Researcher: The site on XerD, a site-specific recombinase from Anaerostipes hadrus, mixes strands and loops where acidic and basic side chains sit among a few greasy ones. How can a minibinder satisfy so many polar groups and still pack closely?

The target is: MDECKNLYSPDGIRSYTTNIIIGLLWSTGMRPSEPVNLLNEDVDFKNNTLHIRKTKFSKERYIPIHKSVTEQLCSYHQWIEEKLGLKSSKDPFFYTTGGQKID

The starting binder, of 68 residues, is: MPNLEFSDEMKKRFPKVVRQTKRLLKELGKGEPLPLHSVEVDKDGKEFDIVYYDLNGNLRRKHVKVEN

Predicted complex (target, then binder):
């Protein structure tokens, strides 16, 4: 994890995003492709849940998360809006260098 | 461990799934709701899986039909 803090990240976005995603994968068992496709509306800060929208297998998942994870996601989102401007419910949750959608 | 909470979207779209999940987790825990890992809703919305931790902490899955 400490080596992730040393990633080249001139605006700090890729570094922060990477740190949050790694923690999310560890705590929830999500597939690596699932965080990159999250939209802001898929994160329920009030009820501490993630919504994984339909995949090619046509199932949806709802994953409860710990309050501490929700707090980290909330802080990240607020930081993103400070850096990149306000986002809508349909915008990506996670970003990379230059404010591009992470892939 | 996550609390037994459901998103506002899930409560709106799948109220019966929410209600049945709460009931099943409490029944399986013999009065204390077992911790929920996730809920997976089938494409037609008529069936779902609950994924939960049993009394020994082992991950379990139960397939459920939505009630009429």
């Amino acid at each position: 994890m400490d080596e992730c803090k040393n990633l080249y990240s001139p605006d700090g976005i890729r570094s922060y995003t990477t740190n949050i995603i790694i923690g999310l994968l560890w705590s929830t068992g999500m597939r690596p492709s699932e965080p990159v496709n999250l939209l802001n509306e898929d994160v329920d800060f009030k009820n501490n849940t993630l919504h994984i929208r339909k995949t090619k297998f046509s199932k949806e998942r709802y994953i409860p998360i710990h309050k501490s994870v929700t707090e980290q996601l909330c802080s990240y989102h607020q930081w993103i809006e400070e850096k990149l401007g306000l986002k809508s419910s349909k915008d990506p949750f996670f970003y990379t260098t230059g404010g591009q959608k992470i892939d | 461990m996550p609390n037994l909470e459901f998103s506002d979207e899930m409560k709106k779209r799948f109220p019966k799934v929410v209600r049945q999940t709460k009931r099943l987790l409490k029944e399986l825990g013999k009065g204390e709701p077992l911790p929920l890992h996730s809920v997976e809703v089938d494409k037609d919305g008529k069936e779902f899986d609950i994924v939960y931790y049993d009394l020994n902490g082992n991950l379990r899955r139960k397939h459920v039909k939505v009630e009429n």

Modeller: All the structures and effects on binding discussed here are inferred by computation, and none is observed. At the start, the binder's first strand pairs with the target backbone at E60 and Y62. Its first helix faces those same residues, while the loop before that helix runs past target D44, N47 and N48.

Researcher: What does L36E do to the binder?

Modeller: It gives a far poorer predicted binder. Binder L36 is a loop residue resting on target P64, and with glutamate there the complex has no reliable placement. A carboxylate is probably a poor substitute for leucine against a nonpolar proline ring.

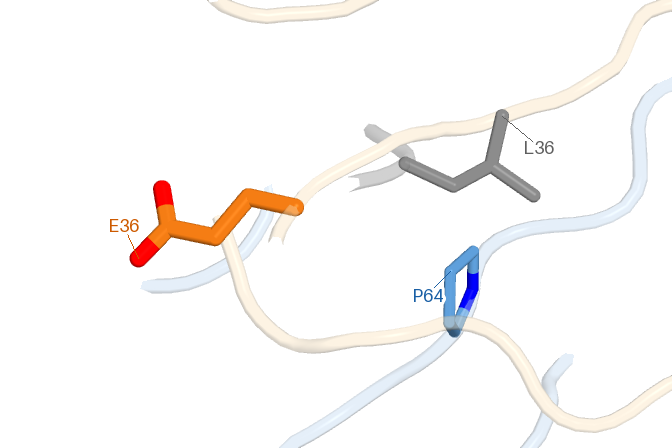
L36E overlaid on the earlier pose near target P64, with the old side chain gray, the new one orange and target residues blue. Each close-up shows one of several predicted models, with close polar atoms joined by dashes; the text goes by what most predictions agree on, which may be fewer bonds.

Researcher: How does M10F+H37A fare?

Modeller: This candidate is a much poorer predicted binder. In the running best, helix residue M10 lies against target Y62, and strand residue H37 only grazes target T28, I63 and P64. The pair leaves the docking uncertain, and this candidate alone cannot separate their effects.

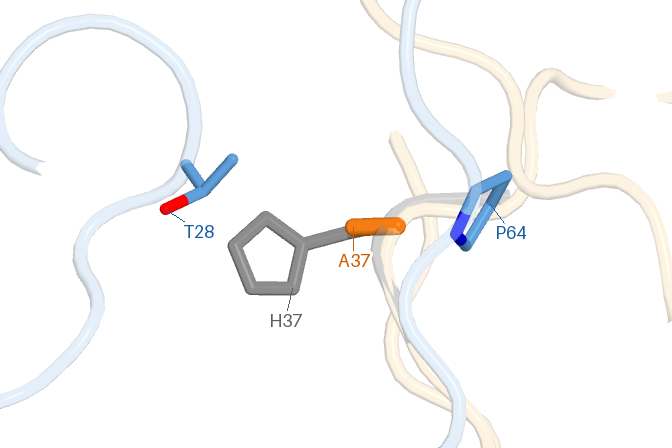
H37A overlaid on the earlier pose, with target T28 and P64.

Researcher: And F6M?

Modeller: The result is a poorer predicted binder. F6, in the binder's opening loop, brushes target N47 and T49, whereas methionine keeps no consistent contact. So little is lost directly that the ring may matter more for holding the loop in shape.

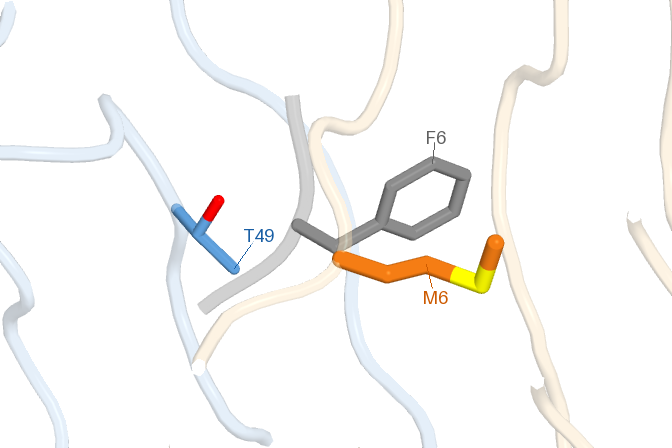
F6M beside target T49.

Researcher: What about V41F+K43L?

Modeller: Together they make a far poorer predicted binder. Binder V41 hydrogen-bonds to target E60, backbone to backbone, and K43 in the following loop leans on target S58. No dependable arrangement emerges with the edits. A bulky ring could disturb the strand pairing, but the loss of lysine could also contribute.

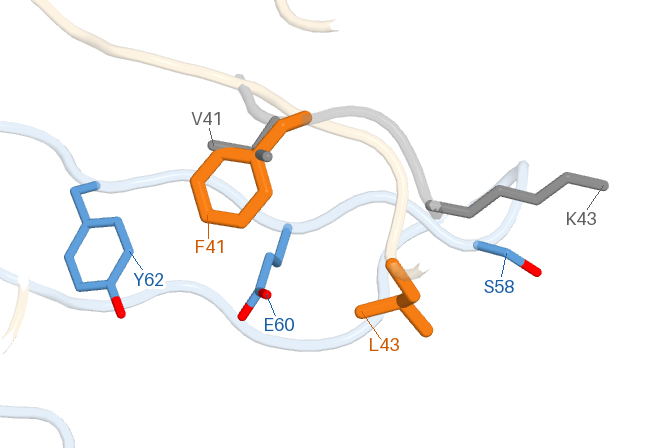
V41F+K43L with target S58, E60 and Y62.

Researcher: What happens with M10F by itself?

Modeller: It too is a much poorer predicted binder, so this edit is damaging even without H37A. The methionine's contact with target Y62 gives way to an unresolved binding mode. A flexible chain can mould itself to a tyrosine, and a rigid ring presumably cannot fit the same space.

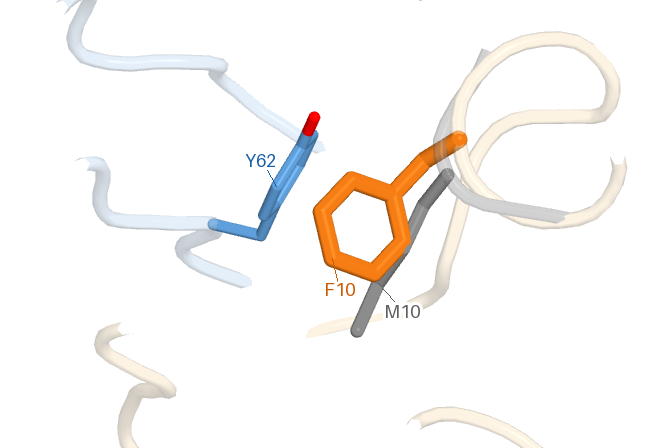
M10F overlaid on the earlier pose, next to target Y62.

Researcher: How about E5D?

Modeller: That is a poorer predicted binder. Binder loop residue E5 touches target N47 and hydrogen-bonds to N48, and aspartate keeps only the N47 contact. Binder K43 also leaves target S58. Since the charge is unchanged, the shorter reach is the likely problem.

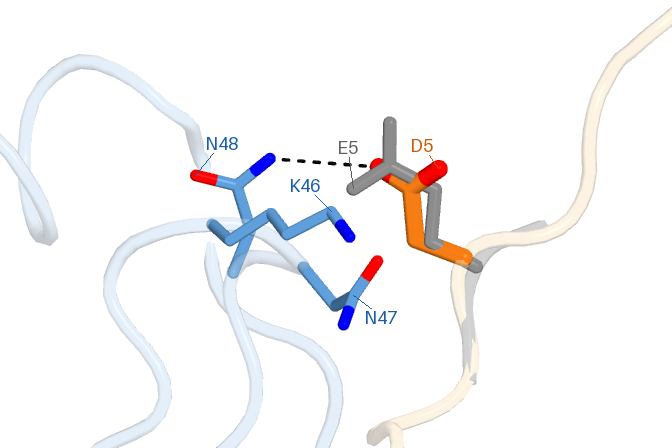
E5D with target K46, N47 and N48.

Researcher: Where does V39M land?

Modeller: Behind the running best, as a poorer predicted binder. Methionine preserves this strand position's backbone bond to target Y62. Elsewhere, binder L4 gains contact with target T49 and Y62, and binder H37 with P64. However, binder E5 loses target N47 and N48, and binder S7 loses D44. The longer side chain seems to shift the opening loop, and the new packing does not compensate.

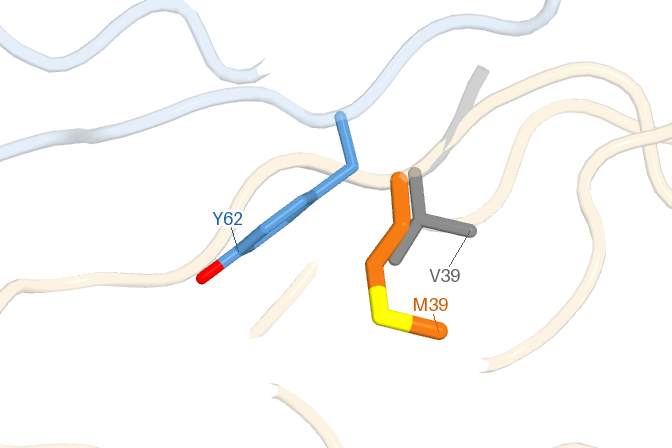
V39M beside target Y62.

Researcher: What comes of V41E?

Modeller: A far poorer predicted binder. Valine supports backbone pairing with target E60, while the glutamate version finds no convincing position. Giving up a compact, branched residue that favors strands may be the cause, perhaps aggravated by bringing an acid near E60.

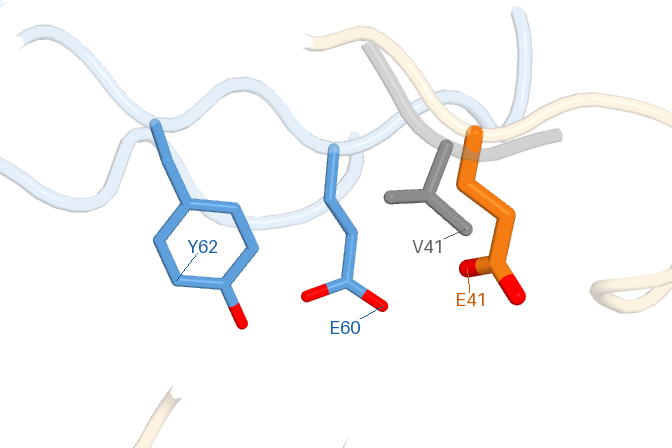
V41E overlaid on the earlier pose, with target E60 and Y62.

Researcher: And E9I+H37F?

Modeller: The pair is a much poorer predicted binder. Binder E9, on the helix, hydrogen-bonds to target H51 and sits near the like charge of target E60, while binder H37 has only glancing contacts. Isoleucine cannot make that bond and phenylalanine adds bulk, but with no trustworthy model of the complex, neither can be singled out.

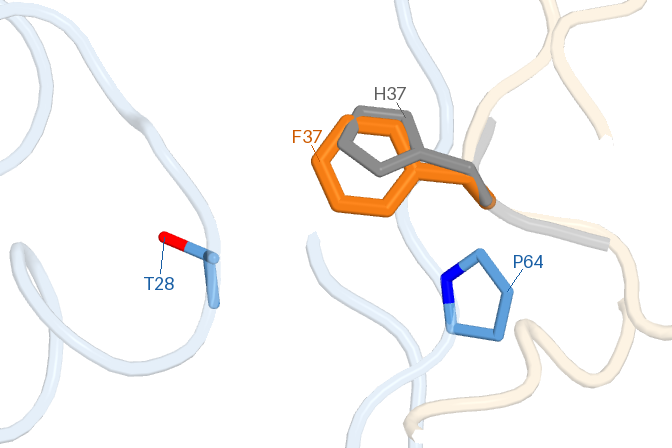
H37F overlaid on the earlier pose, near target T28 and P64.

Researcher: What does E9S do?

Modeller: It makes a better predicted binder and becomes the running best. Serine trades the bond to target H51 for one to Y62, and the close approach to E60's charge disappears. Binder F14 now meets target E60, and binder D49 forms a salt bridge with K59. Binder K43 exchanges its contact with target S58 for a backbone hydrogen bond to K54. A short polar side chain appears to let the helix settle against the tyrosine.

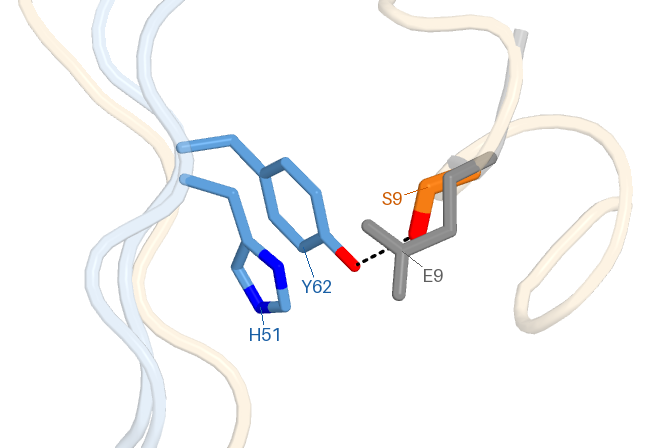
E9S with target H51 and Y62.

Researcher: With serine carried forward, how does E5H+V41R compare?

Modeller: It is a far poorer predicted binder. Binder H5 lies against target N48 and P64 but lacks glutamate's hydrogen bond to N48. Binder R41 keeps the backbone pairing with target E60 and adds a salt bridge to it, and binder N3 reaches P64. Meanwhile, binder F14 loses E60 and binder D49 loses K59. Either edit could be responsible, and a new salt bridge evidently does not guarantee a gain.

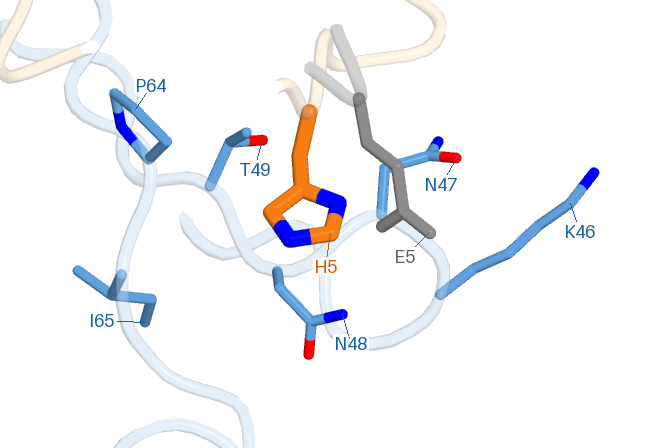
E5H with target K46, N47, N48, T49, P64 and I65.

Researcher: What about S9D+R13A?

Modeller: This candidate is a much poorer predicted binder. In the running best, both helix residues hydrogen-bond to target Y62, and R13 also forms a salt bridge with target E60. After the edits, the binder's placement is uncertain. Adding an acid while removing the neighbouring positive charge plausibly leaves repulsion from E60 unbalanced, though neither edit is isolated.

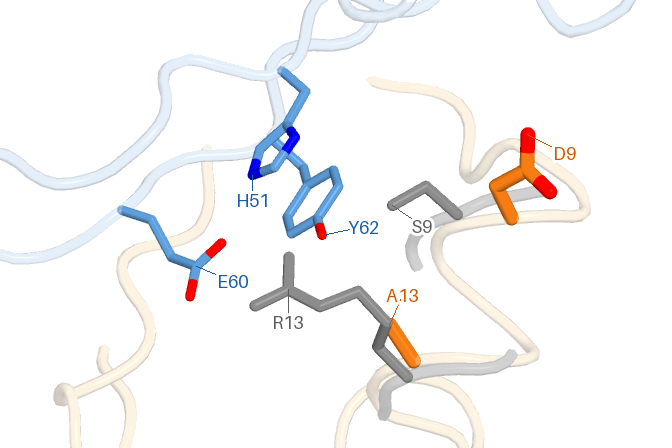
S9D+R13A overlaid on the earlier pose, with target H51, E60 and Y62.

Researcher: How does E40Q turn out?

Modeller: It yields a far poorer predicted binder. On the strand of the running best, E40 both lies along target R61 and forms a salt bridge with it. Glutamine retains only the packing, and the hydrogen bonds from binder E5 to target N48 and binder K43 to target K54 also vanish. The two side chains are nearly the same size, which points to charge as the useful feature.

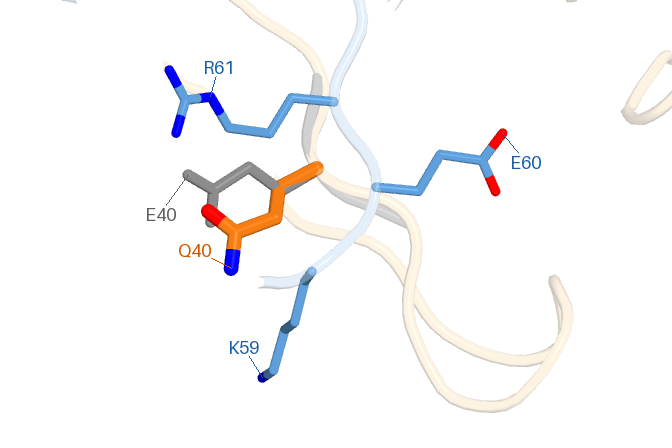
E40Q with target K59, E60 and R61.

Researcher: And M10F now that position 9 is serine?

Modeller: Again it is a much poorer predicted binder. Methionine still sits against target Y62 in the running best, and phenylalanine again leaves no credible docking. A smaller neighbour apparently does not make room for the ring.

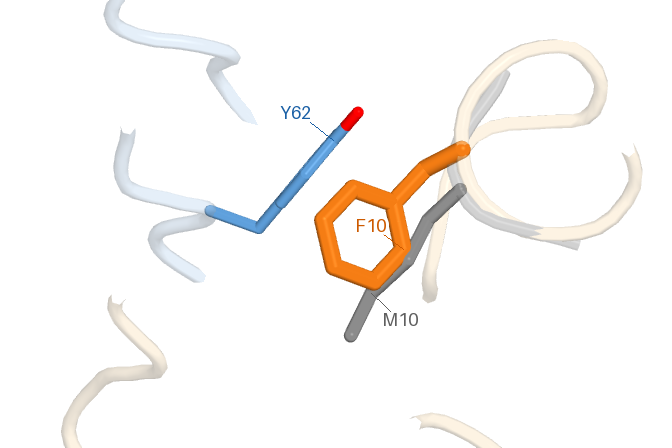
M10F overlaid on the earlier pose, beside target Y62.

Researcher: What is the effect of S7H?

Modeller: This is a better predicted binder, and it takes over as the running best. Serine, in the loop just before the helix, touches target D44 and Y62. Histidine keeps both, extends to target T49, L50 and H51, and hydrogen-bonds to the backbone of target E41 and D42. There is also a backbone hydrogen bond with T49, although binder K43 loses its bond to K54. The ring seems to fill space that serine leaves open while satisfying the polar groups around it.

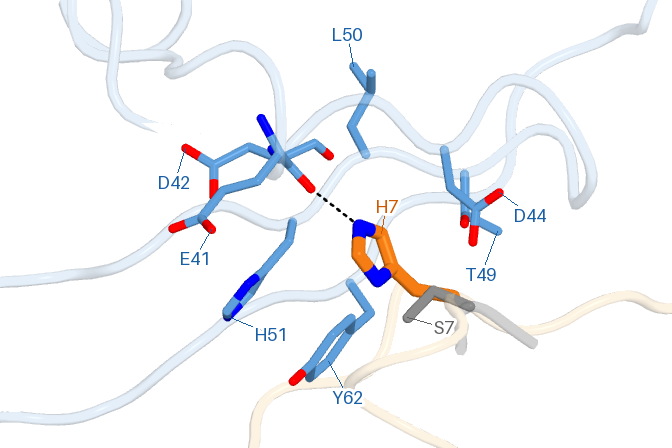
S7H among target E41, D42, D44, T49, L50, H51 and Y62.

Researcher: Keeping E9S and S7H, what does V39A do?

Modeller: It produces a far poorer predicted binder. The backbone bond to target Y62 is lost, alanine only skims Y62, I63 and P64, and binder H7 loses its bond to target E41. Since methionine also falls short here, valine's size and branching probably help to seat the strand.

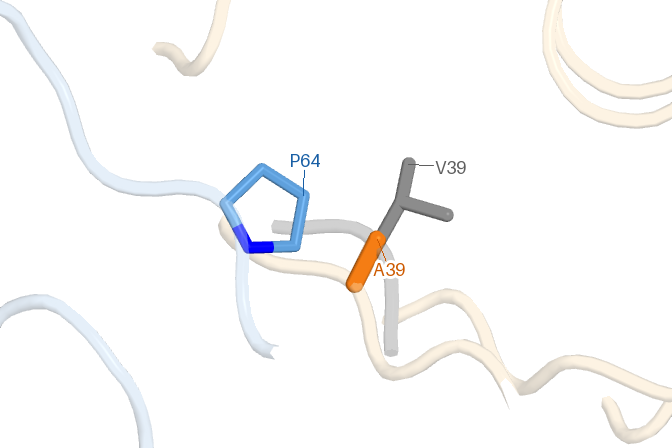
V39A near target P64, with the old binder overlaid on the new pose.

Researcher: And S9V?

Modeller: Valine there makes a much poorer predicted binder. Serine's hydrogen bond to target Y62 is replaced by faint contact with H51 and Y62, and binder R13 loses its own bond to Y62. This suggests that position 9 needs a polar group as well as a short side chain.

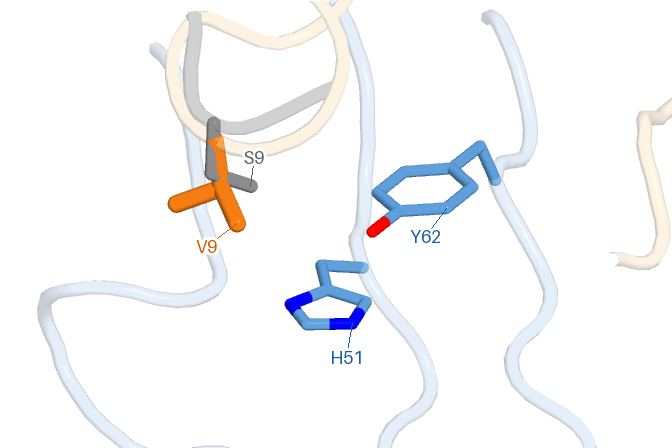
S9V with target H51 and Y62.

Researcher: How does S9D+S38Q fare?

Modeller: It is a better predicted binder and becomes the running best. Binder D9 retains the hydrogen bond to target Y62, despite sitting near the like charge of E60. On the strand, S38 makes only slight contact with target Y62, I63 and P64, whereas glutamine hydrogen-bonds to R61 and lies against I63. Binder H7 also gains packing against target D42. Neither edit appears alone, so the credit belongs to the pair. R13 is present this time and may offset the extra negative charge.

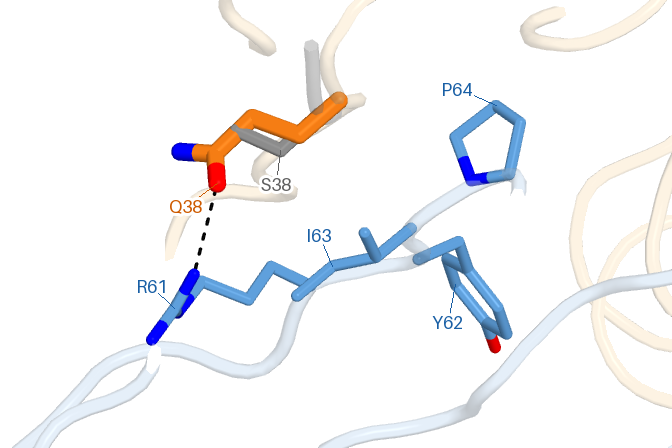
S38Q with target R61, Y62, I63 and P64.

Researcher: Which design is best overall?

Modeller: That one, which differs from the start by S7H+E9D+S38Q. It is a far better predicted binder than the starting design, and its interface is modelled with confidence.

Its sequence is: MPNLEFHDDMKKRFPKVVRQTKRLLKELGKGEPLPLHQVEVDKDGKEFDIVYYDLNGNLRRKHVKVEN

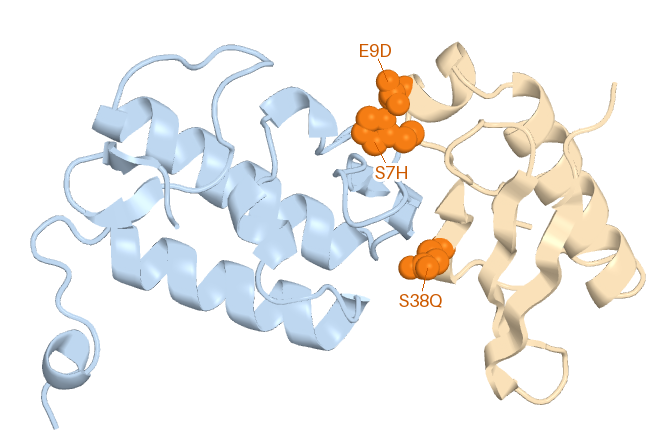
The final complex, with the target pale blue, the binder pale orange and side chains that differ from the start as orange spheres.

Researcher: So what does this target want from a binder?

Modeller: The predictions favor a strand that pairs with the backbone of target Y62 and E60, with valine at binder positions 39 and 41. Beside target R61, they favor glutamate at 40, although its salt bridge is absent from the final model, and accommodate glutamine at 38. Leucine at 36 covers target P64, and binder D42 pairs with target K59.

Target Y62 is the hub for the binder's helix. The preferred arrangement is flexible methionine at 10, a short hydrogen-bonding residue such as serine or aspartate at 9, and arginine at 13, which also pairs with target E60. In the opening loop, the predictions favor histidine at 7 between target D44 and H51, phenylalanine at 6, and glutamate at 5 to reach target N48. Binder D8, left unedited, forms a salt bridge with target K46.

They disfavor phenylalanine at 10, valine at 9, an acid at 36 or 41, a shorter acid at 5, neutralizing position 40, and either shrinking or lengthening the side chain at 39.